User: The target is a SnoaL-like domain-containing protein from Hyphomicrobiales: MSREDFNKNLVCGLANALNDHDLMRARSYLTDDLHFIGVFGPTLEGADVYLDAMGRLGAQQTILKCLAEHDDVACFYELSLPAKPEIRLFGCGWFTIDSDRINSIRVVFDPTPLGKT

The starting design is a 77-residue minibinder: SPEAGMVEWLRANVNHLLKNPNATLRELKTLYNVVKQELEDVREEYRKTGSEEVRRMIEELERMLRELAEAYRRKAQ

Where do they meet?

Reply: Two binder helices cover a largely nonpolar patch of the target that includes Phe40, Leu57, Leu81, Pro111 and Leu114. The target's Arg56 pairs with Glu8 on binder helix 1, and its Lys84 with Glu38 and Asp41 on helix 2. All structures and outcomes here are computed, so experiments might show something different.

User: The first mutant is H16I+V34D. Binder His16 hydrogen-bonds to the target's Phe40 backbone and rests on Gly41 and Pro42, while binder Val34 meets target Pro111 and Leu114. Is the binder improved?

Reply: It appears not; predicted binding is far worse, with no reliable pose. Losing the hydrogen bond and placing a charge against nonpolar residues could both contribute.

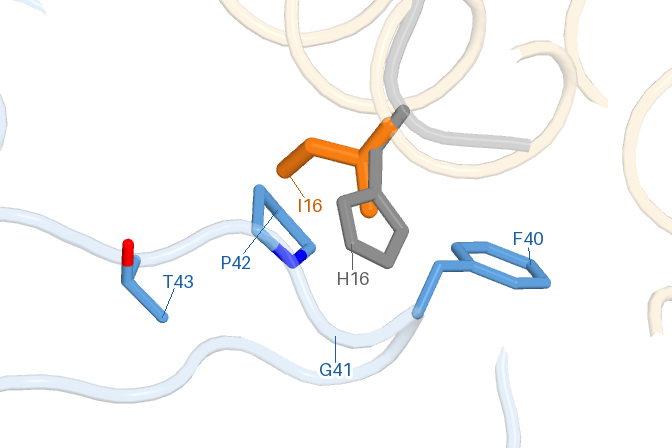
H16I is overlaid on the earlier pose, with the old side chain gray, the new one orange, and target Phe40, Gly41 and Pro42 blue. In every panel, a dashed line is a polar contact in that particular model; the text follows the consensus of the predictions, so the two can differ.

User: N13Y+V34P changes Val34 again, along with Asn13, which lies against target Phe40. Does it tighten or loosen the complex?

Reply: It greatly loosens the modelled complex, leaving the binder's placement uncertain. Proline may distort helix 2, and tyrosine may crowd the target's Phe40 loop.

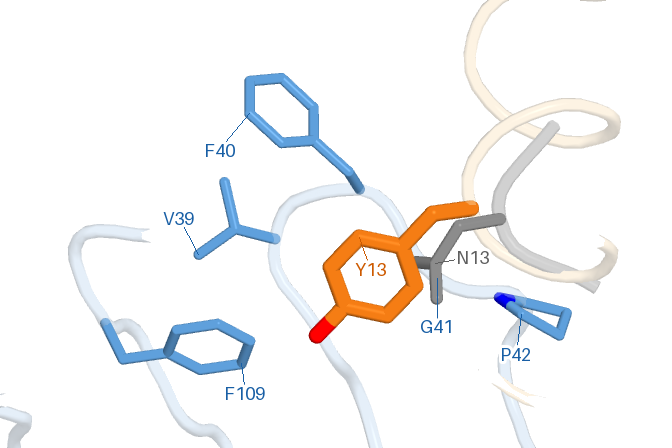
N13Y is shown with target Val39, Phe40 and Phe109.

User: In L17A+E27Y+L31K, both original leucines press on target Phe40, which Glu27 only grazes. Is this beneficial, detrimental or neutral?

Reply: Strongly detrimental in the prediction, and no dependable pose emerges. Shrinking one leucine and replacing the other with a charge probably strips away the ring's hydrophobic surroundings.

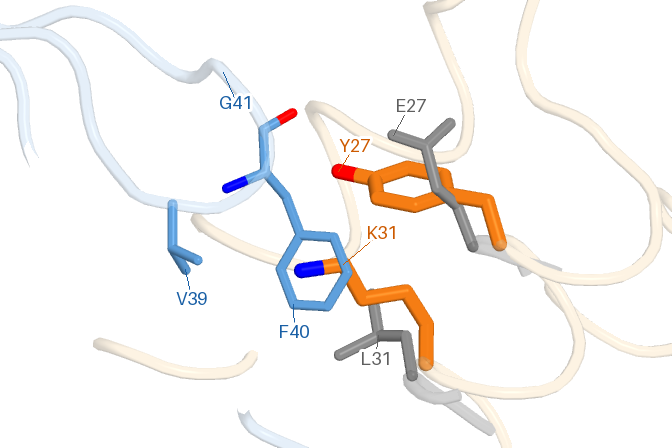
E27Y and L31K are overlaid on the earlier pose beside target Val39, Phe40 and Gly41.

User: M6L+E27D+D41E changes Glu27, the Asp41 paired with target Lys84, and Met6, which touches target Leu81, Ala83 and Leu114. Does it improve the binder?

Reply: It appears not; predicted binding hardly changes, so the start remains the working design. Leu6 meets target Ala83 and Lys84, Asp27 reaches target Phe40, and Glu41 keeps the salt bridge. Binder Trp9 loses target Leu114, and binder Gln37 its hydrogen bond to target Thr117, so gains and losses may cancel.

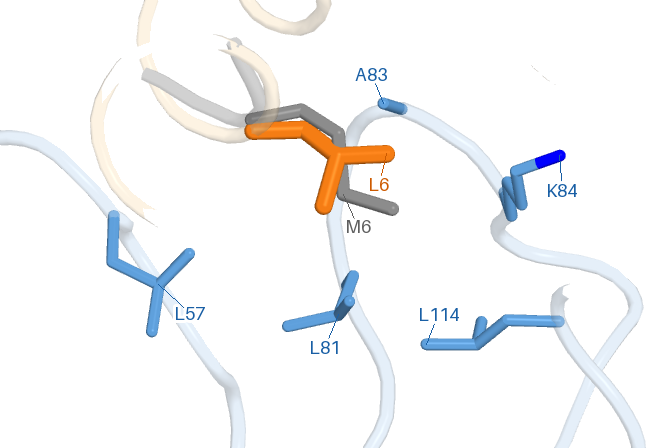
M6L appears with target Leu81, Ala83, Lys84 and Leu114.

User: H16T+V34R again replaces the histidine on the target's Phe40 loop and the valine against its Pro111 and Leu114. Tighter or looser?

Reply: Much looser in the model, with no settled pose. Threonine is probably too short for the backbone hydrogen bond, and arginine, like aspartate, brings charge to a nonpolar spot.

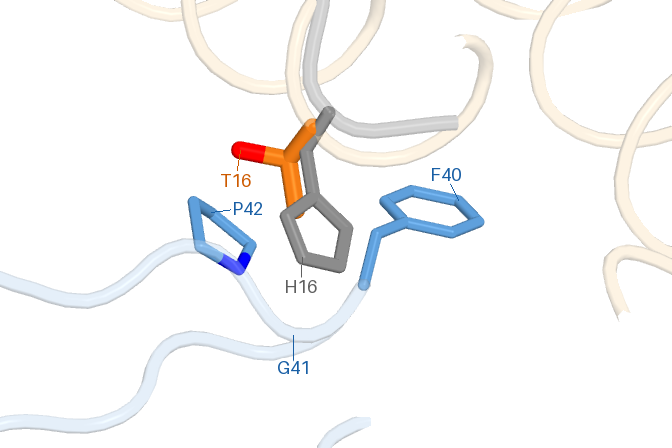
H16T is overlaid on the earlier pose near target Phe40, Gly41 and Pro42.

User: Binder Trp9 lies on target Leu57, Phe109 and Leu114. Binder Thr30 skims target Phe40, Pro111 and Thr112, and binder Leu31 contacts that same Phe40. Which label fits W9Y+T30G+L31Y?

Reply: Detrimental, by a large computed margin, and the pose is unresolved. Tyrosine may cover too little at position 9 and be too bulky at 31, while glycine tends to destabilize helices.

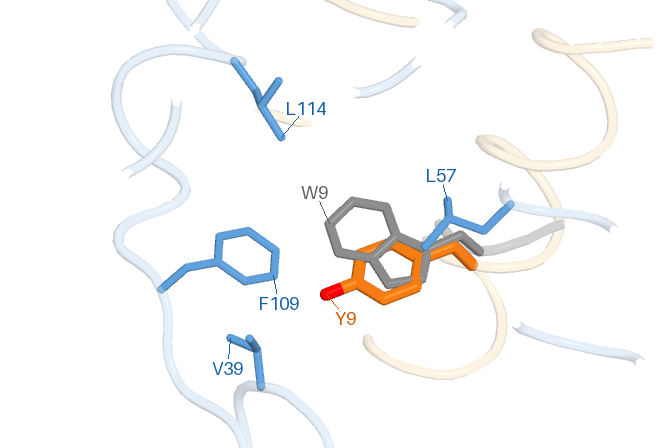
W9Y is drawn with target Leu57, Phe109 and Leu114.

User: M6F+E27Q+N33D replaces the methionine against target Leu81, Ala83 and Leu114, plus residues that brush target Phe40 and Gly115. Is this an improvement?

Reply: It appears so; predicted binding improves, and this becomes the working design. Phe6 keeps the methionine's partners and adds target Lys84, while Gln27 and Asp33 stay peripheral. The ring may fill this patch better, though its effect is not isolated.

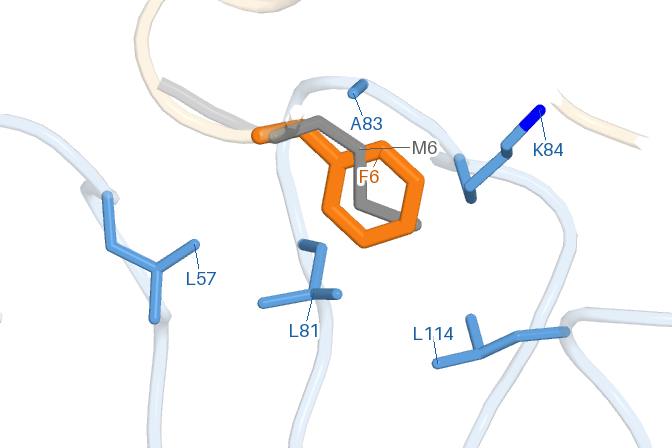
M6F is shown among target Leu81, Ala83, Lys84 and Leu114.

User: Now W9N+H16M+Q37L. Trp9 covers target Leu57, Phe109 and Leu114, His16 meets target Gly41 and Pro42, and Gln37 meets target Gly115 and Thr117. Does the complex tighten or loosen?

Reply: It loosens sharply in the model, which cannot place the binder reliably. Exchanging a broad indole for a small amide plausibly removes much hydrophobic contact, though the other edits may also matter.

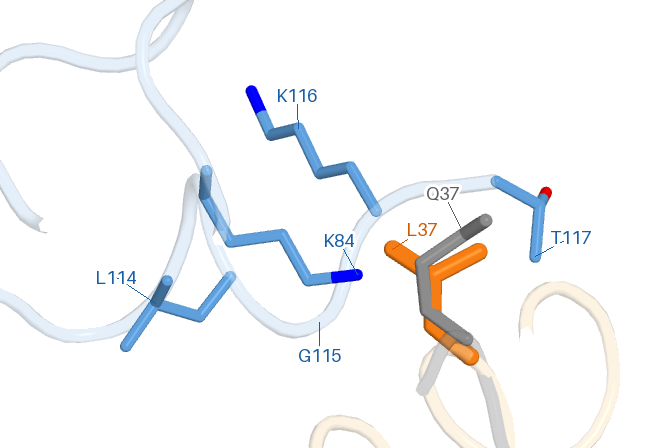
Q37L appears beside target Gly115, Lys116 and Thr117.

User: How would you label G5W+L31Q? Gly5 lightly touches target Arg56 and Leu57, and Leu31 sits on target Phe40.

Reply: Detrimental; expected binding is far weaker, without a trustworthy pose. Tryptophan may not fit where glycine does, and glutamine is probably a poorer partner for the target's ring.

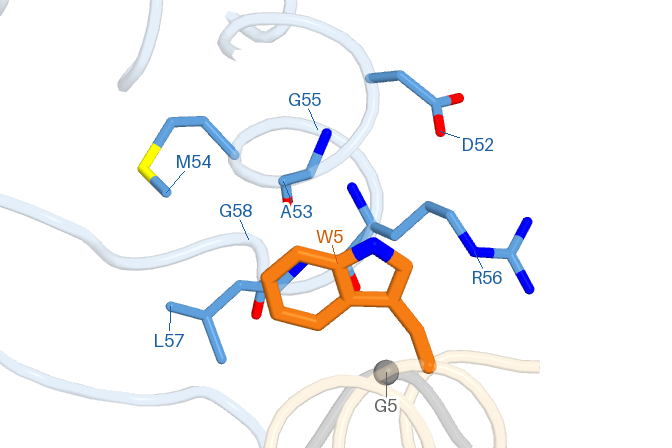
G5W is overlaid on the earlier pose near target Arg56 and Leu57.

User: In helix 2, Val34 now contacts target Leu114, Gln37 contacts target Gly115 and Thr117, and Glu38 pairs with target Lys84. Is the binder improved by V34I+Q37S+E38D?

Reply: It appears so; computed binding is better, and all three edits join the working design. Ile34 spans target Pro111, Leu114 and Gly115, Ser37 retains target Gly115, and Asp38 both leans on and pairs with target Lys84. Binder Phe6 loses target Leu114, but isoleucine's extra nonpolar bulk may outweigh that.

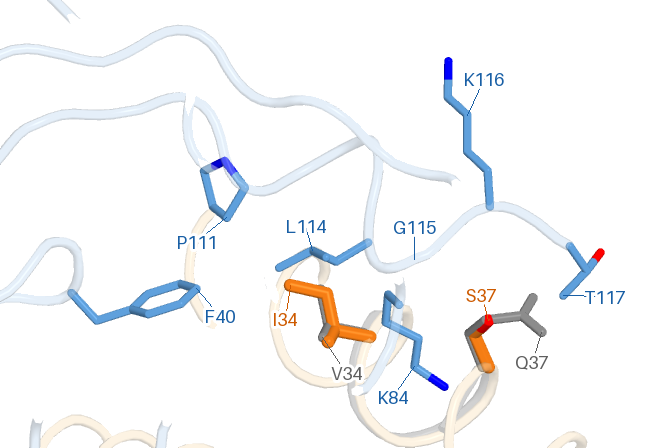
Q37S and V34I are shown with target Lys84, Pro111, Leu114 and Gly115.

User: F6V+N13D+D38N alters Phe6 on target Leu81, Ala83 and Lys84, Asn13 on target Phe40, and the Asp38 salt bridge. Does it tighten or loosen binding?

Reply: Predicted binding loosens greatly. Val6 only grazes target Leu57, Asp13 stays on target Phe40, and Asn38 has no lasting partner. Binder Trp9 shifts from target Phe109 and Leu114 to Phe36 and Leu44, and binder Glu8 approaches the like-charged target Asp52. Removing the ring at position 6 may let helix 1 slide.

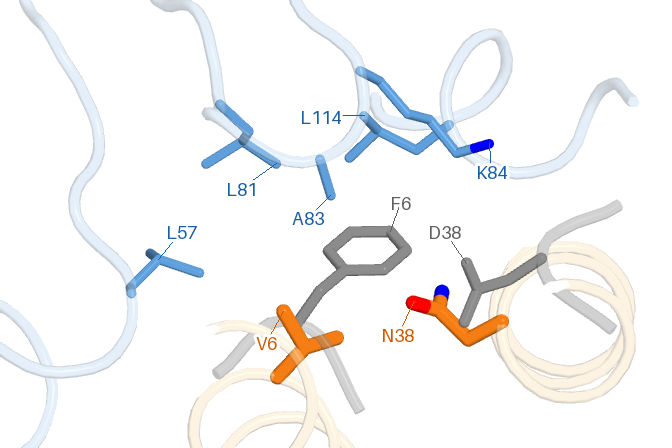
F6V and D38N are drawn with target Leu57, Leu81, Ala83 and Lys84.

User: I34T+S37Q+D38W replaces Ile34 against target Pro111, Leu114 and Gly115, Ser37 against that glycine, and Asp38 against target Lys84. Beneficial, detrimental or neutral?

Reply: Heavily detrimental in the model, with no clear docking arrangement. Glutamine at 37 is tolerated in earlier designs, so the more polar threonine or the bulky tryptophan seems the likelier cause.

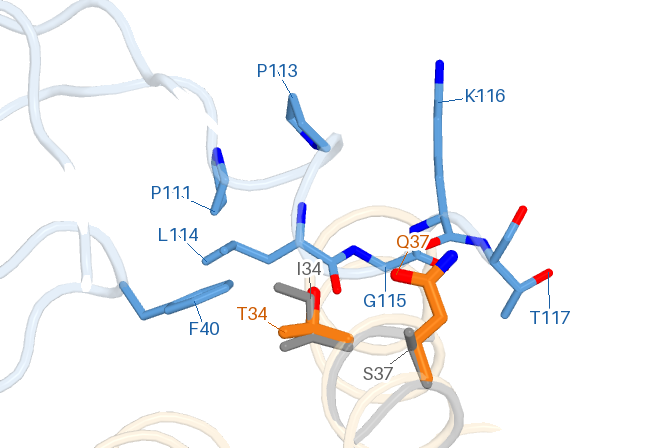
S37Q and I34T are overlaid on the earlier pose by target Pro111, Leu114 and Gly115.

User: N13V+H16V+I34N changes two residues on the target's Phe40 loop and the isoleucine on its Pro111, Leu114 and Gly115. Does the binder improve?

Reply: It appears not; predicted binding falls steeply, and the pose is uncertain. Valine's side chain cannot make histidine's hydrogen bond, and asparagine probably suits the nonpolar patch poorly.

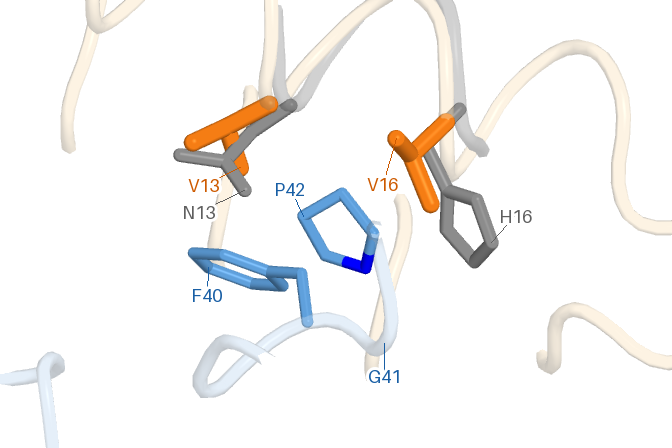
H16V and N13V are overlaid on the earlier pose beside target Phe40, Gly41 and Pro42.

User: In A12M+D38T, Ala12 has no persistent target contact, while Asp38 pairs with target Lys84. Is the complex tighter or looser?

Reply: The modelled complex is tighter, and this becomes the working design. Met12 reaches target Pro42 and Leu44. Thr38 scarcely meets target Lys84, which now hydrogen-bonds to binder Ser37. Binder Phe6 regains target Leu114 and binder Thr30 settles on target Pro111, though binder Trp9 loses target Phe109. The new contacts seem to outweigh the lost salt bridge.

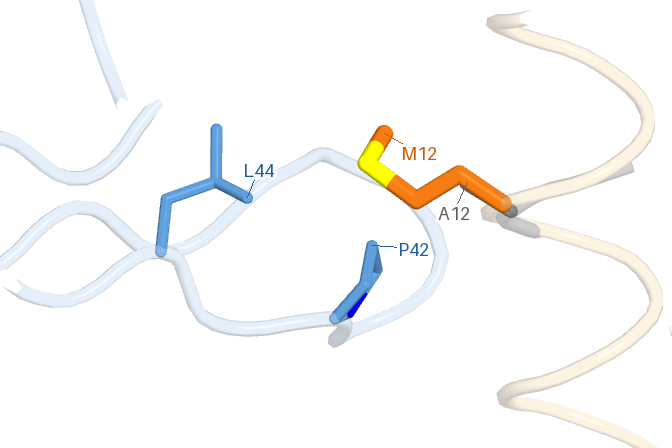
A12M appears with target Pro42 and Leu44.

User: Choose a label for M12R+T30I. Met12 lies on target Pro42 and Leu44, and Thr30 on target Phe40 and Pro111.

Reply: Neutral; predicted binding is about the same, so the working design stays. Arg12 only brushes target Pro42, Leu44 and Ala53, Ile30 keeps threonine's partners, and binder Phe6 loses target Leu114. The contacts do not explain why these losses cost so little.

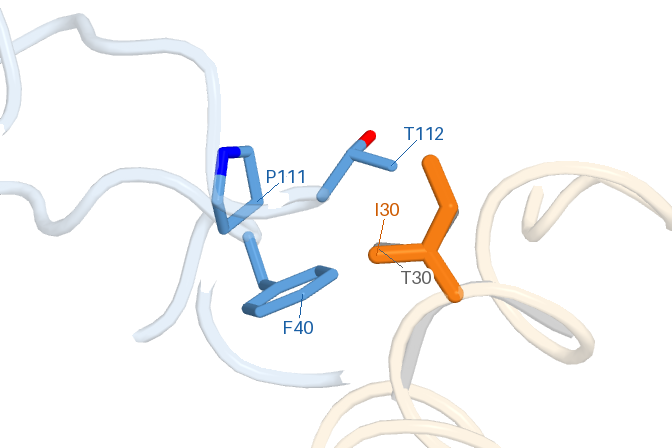
T30I is shown with target Phe40, Pro111 and Thr112.

User: E8K+H16R replaces the glutamate paired with target Arg56 and the histidine bonded to the target's Phe40 backbone. Is the binder improved?

Reply: It appears not; computed binding is far worse. Lys8 touches target Arg56 without a salt bridge, while Arg16 lies on target Pro42 and Leu44 and bonds to the target's Thr43 backbone. Binder Phe6 and Trp9 both leave target Leu114. Charge repulsion and arginine's length may together displace helix 1.

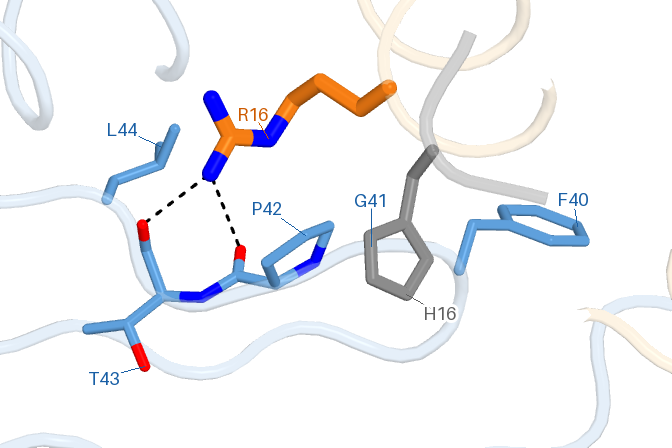
H16R is drawn with target Phe40, Pro42, Thr43 and Leu44.

User: Which design is best overall?

Reply: The working design carrying M6F+A12M+E27Q+N33D+V34I+Q37S+E38T has a confidently modelled interface and is predicted to bind far better than the start: SPEAGFVEWLRMNVNHLLKNPNATLRQLKTLYDIVKSTLEDVREEYRKTGSEEVRRMIEELERMLRELAEAYRRKAQ

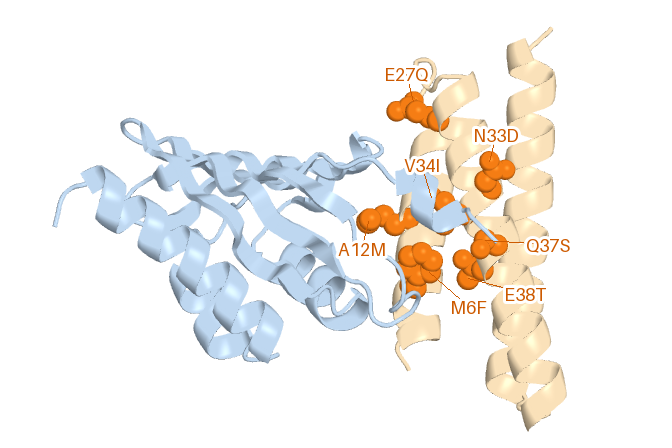
The whole final complex shows the target pale blue and the binder pale orange, with side chains that differ from the start as orange spheres.

User: What does this target want from a binder?

Reply: Every mutant combines edits, so individual roles are inferred. The predictions favor large hydrophobic residues around target Leu114: binder Phe6, Trp9 and Ile34. At the target's Phe40 loop, they favor keeping binder Asn13, the nonpolar Leu17 and Leu31, and His16 with its backbone hydrogen bond.

They also favor acidic residues at binder positions 8 and 41, facing target Arg56 and Lys84, with a small polar residue at 37. Binder Met12 extends the nonpolar contact but seems replaceable, as does the charge at 38. They disfavor mutants that put polar residues or proline at 34, replace Leu31 or His16, shrink Trp9, reduce position 6 to valine, crowd position 5 or reverse the charge at 8.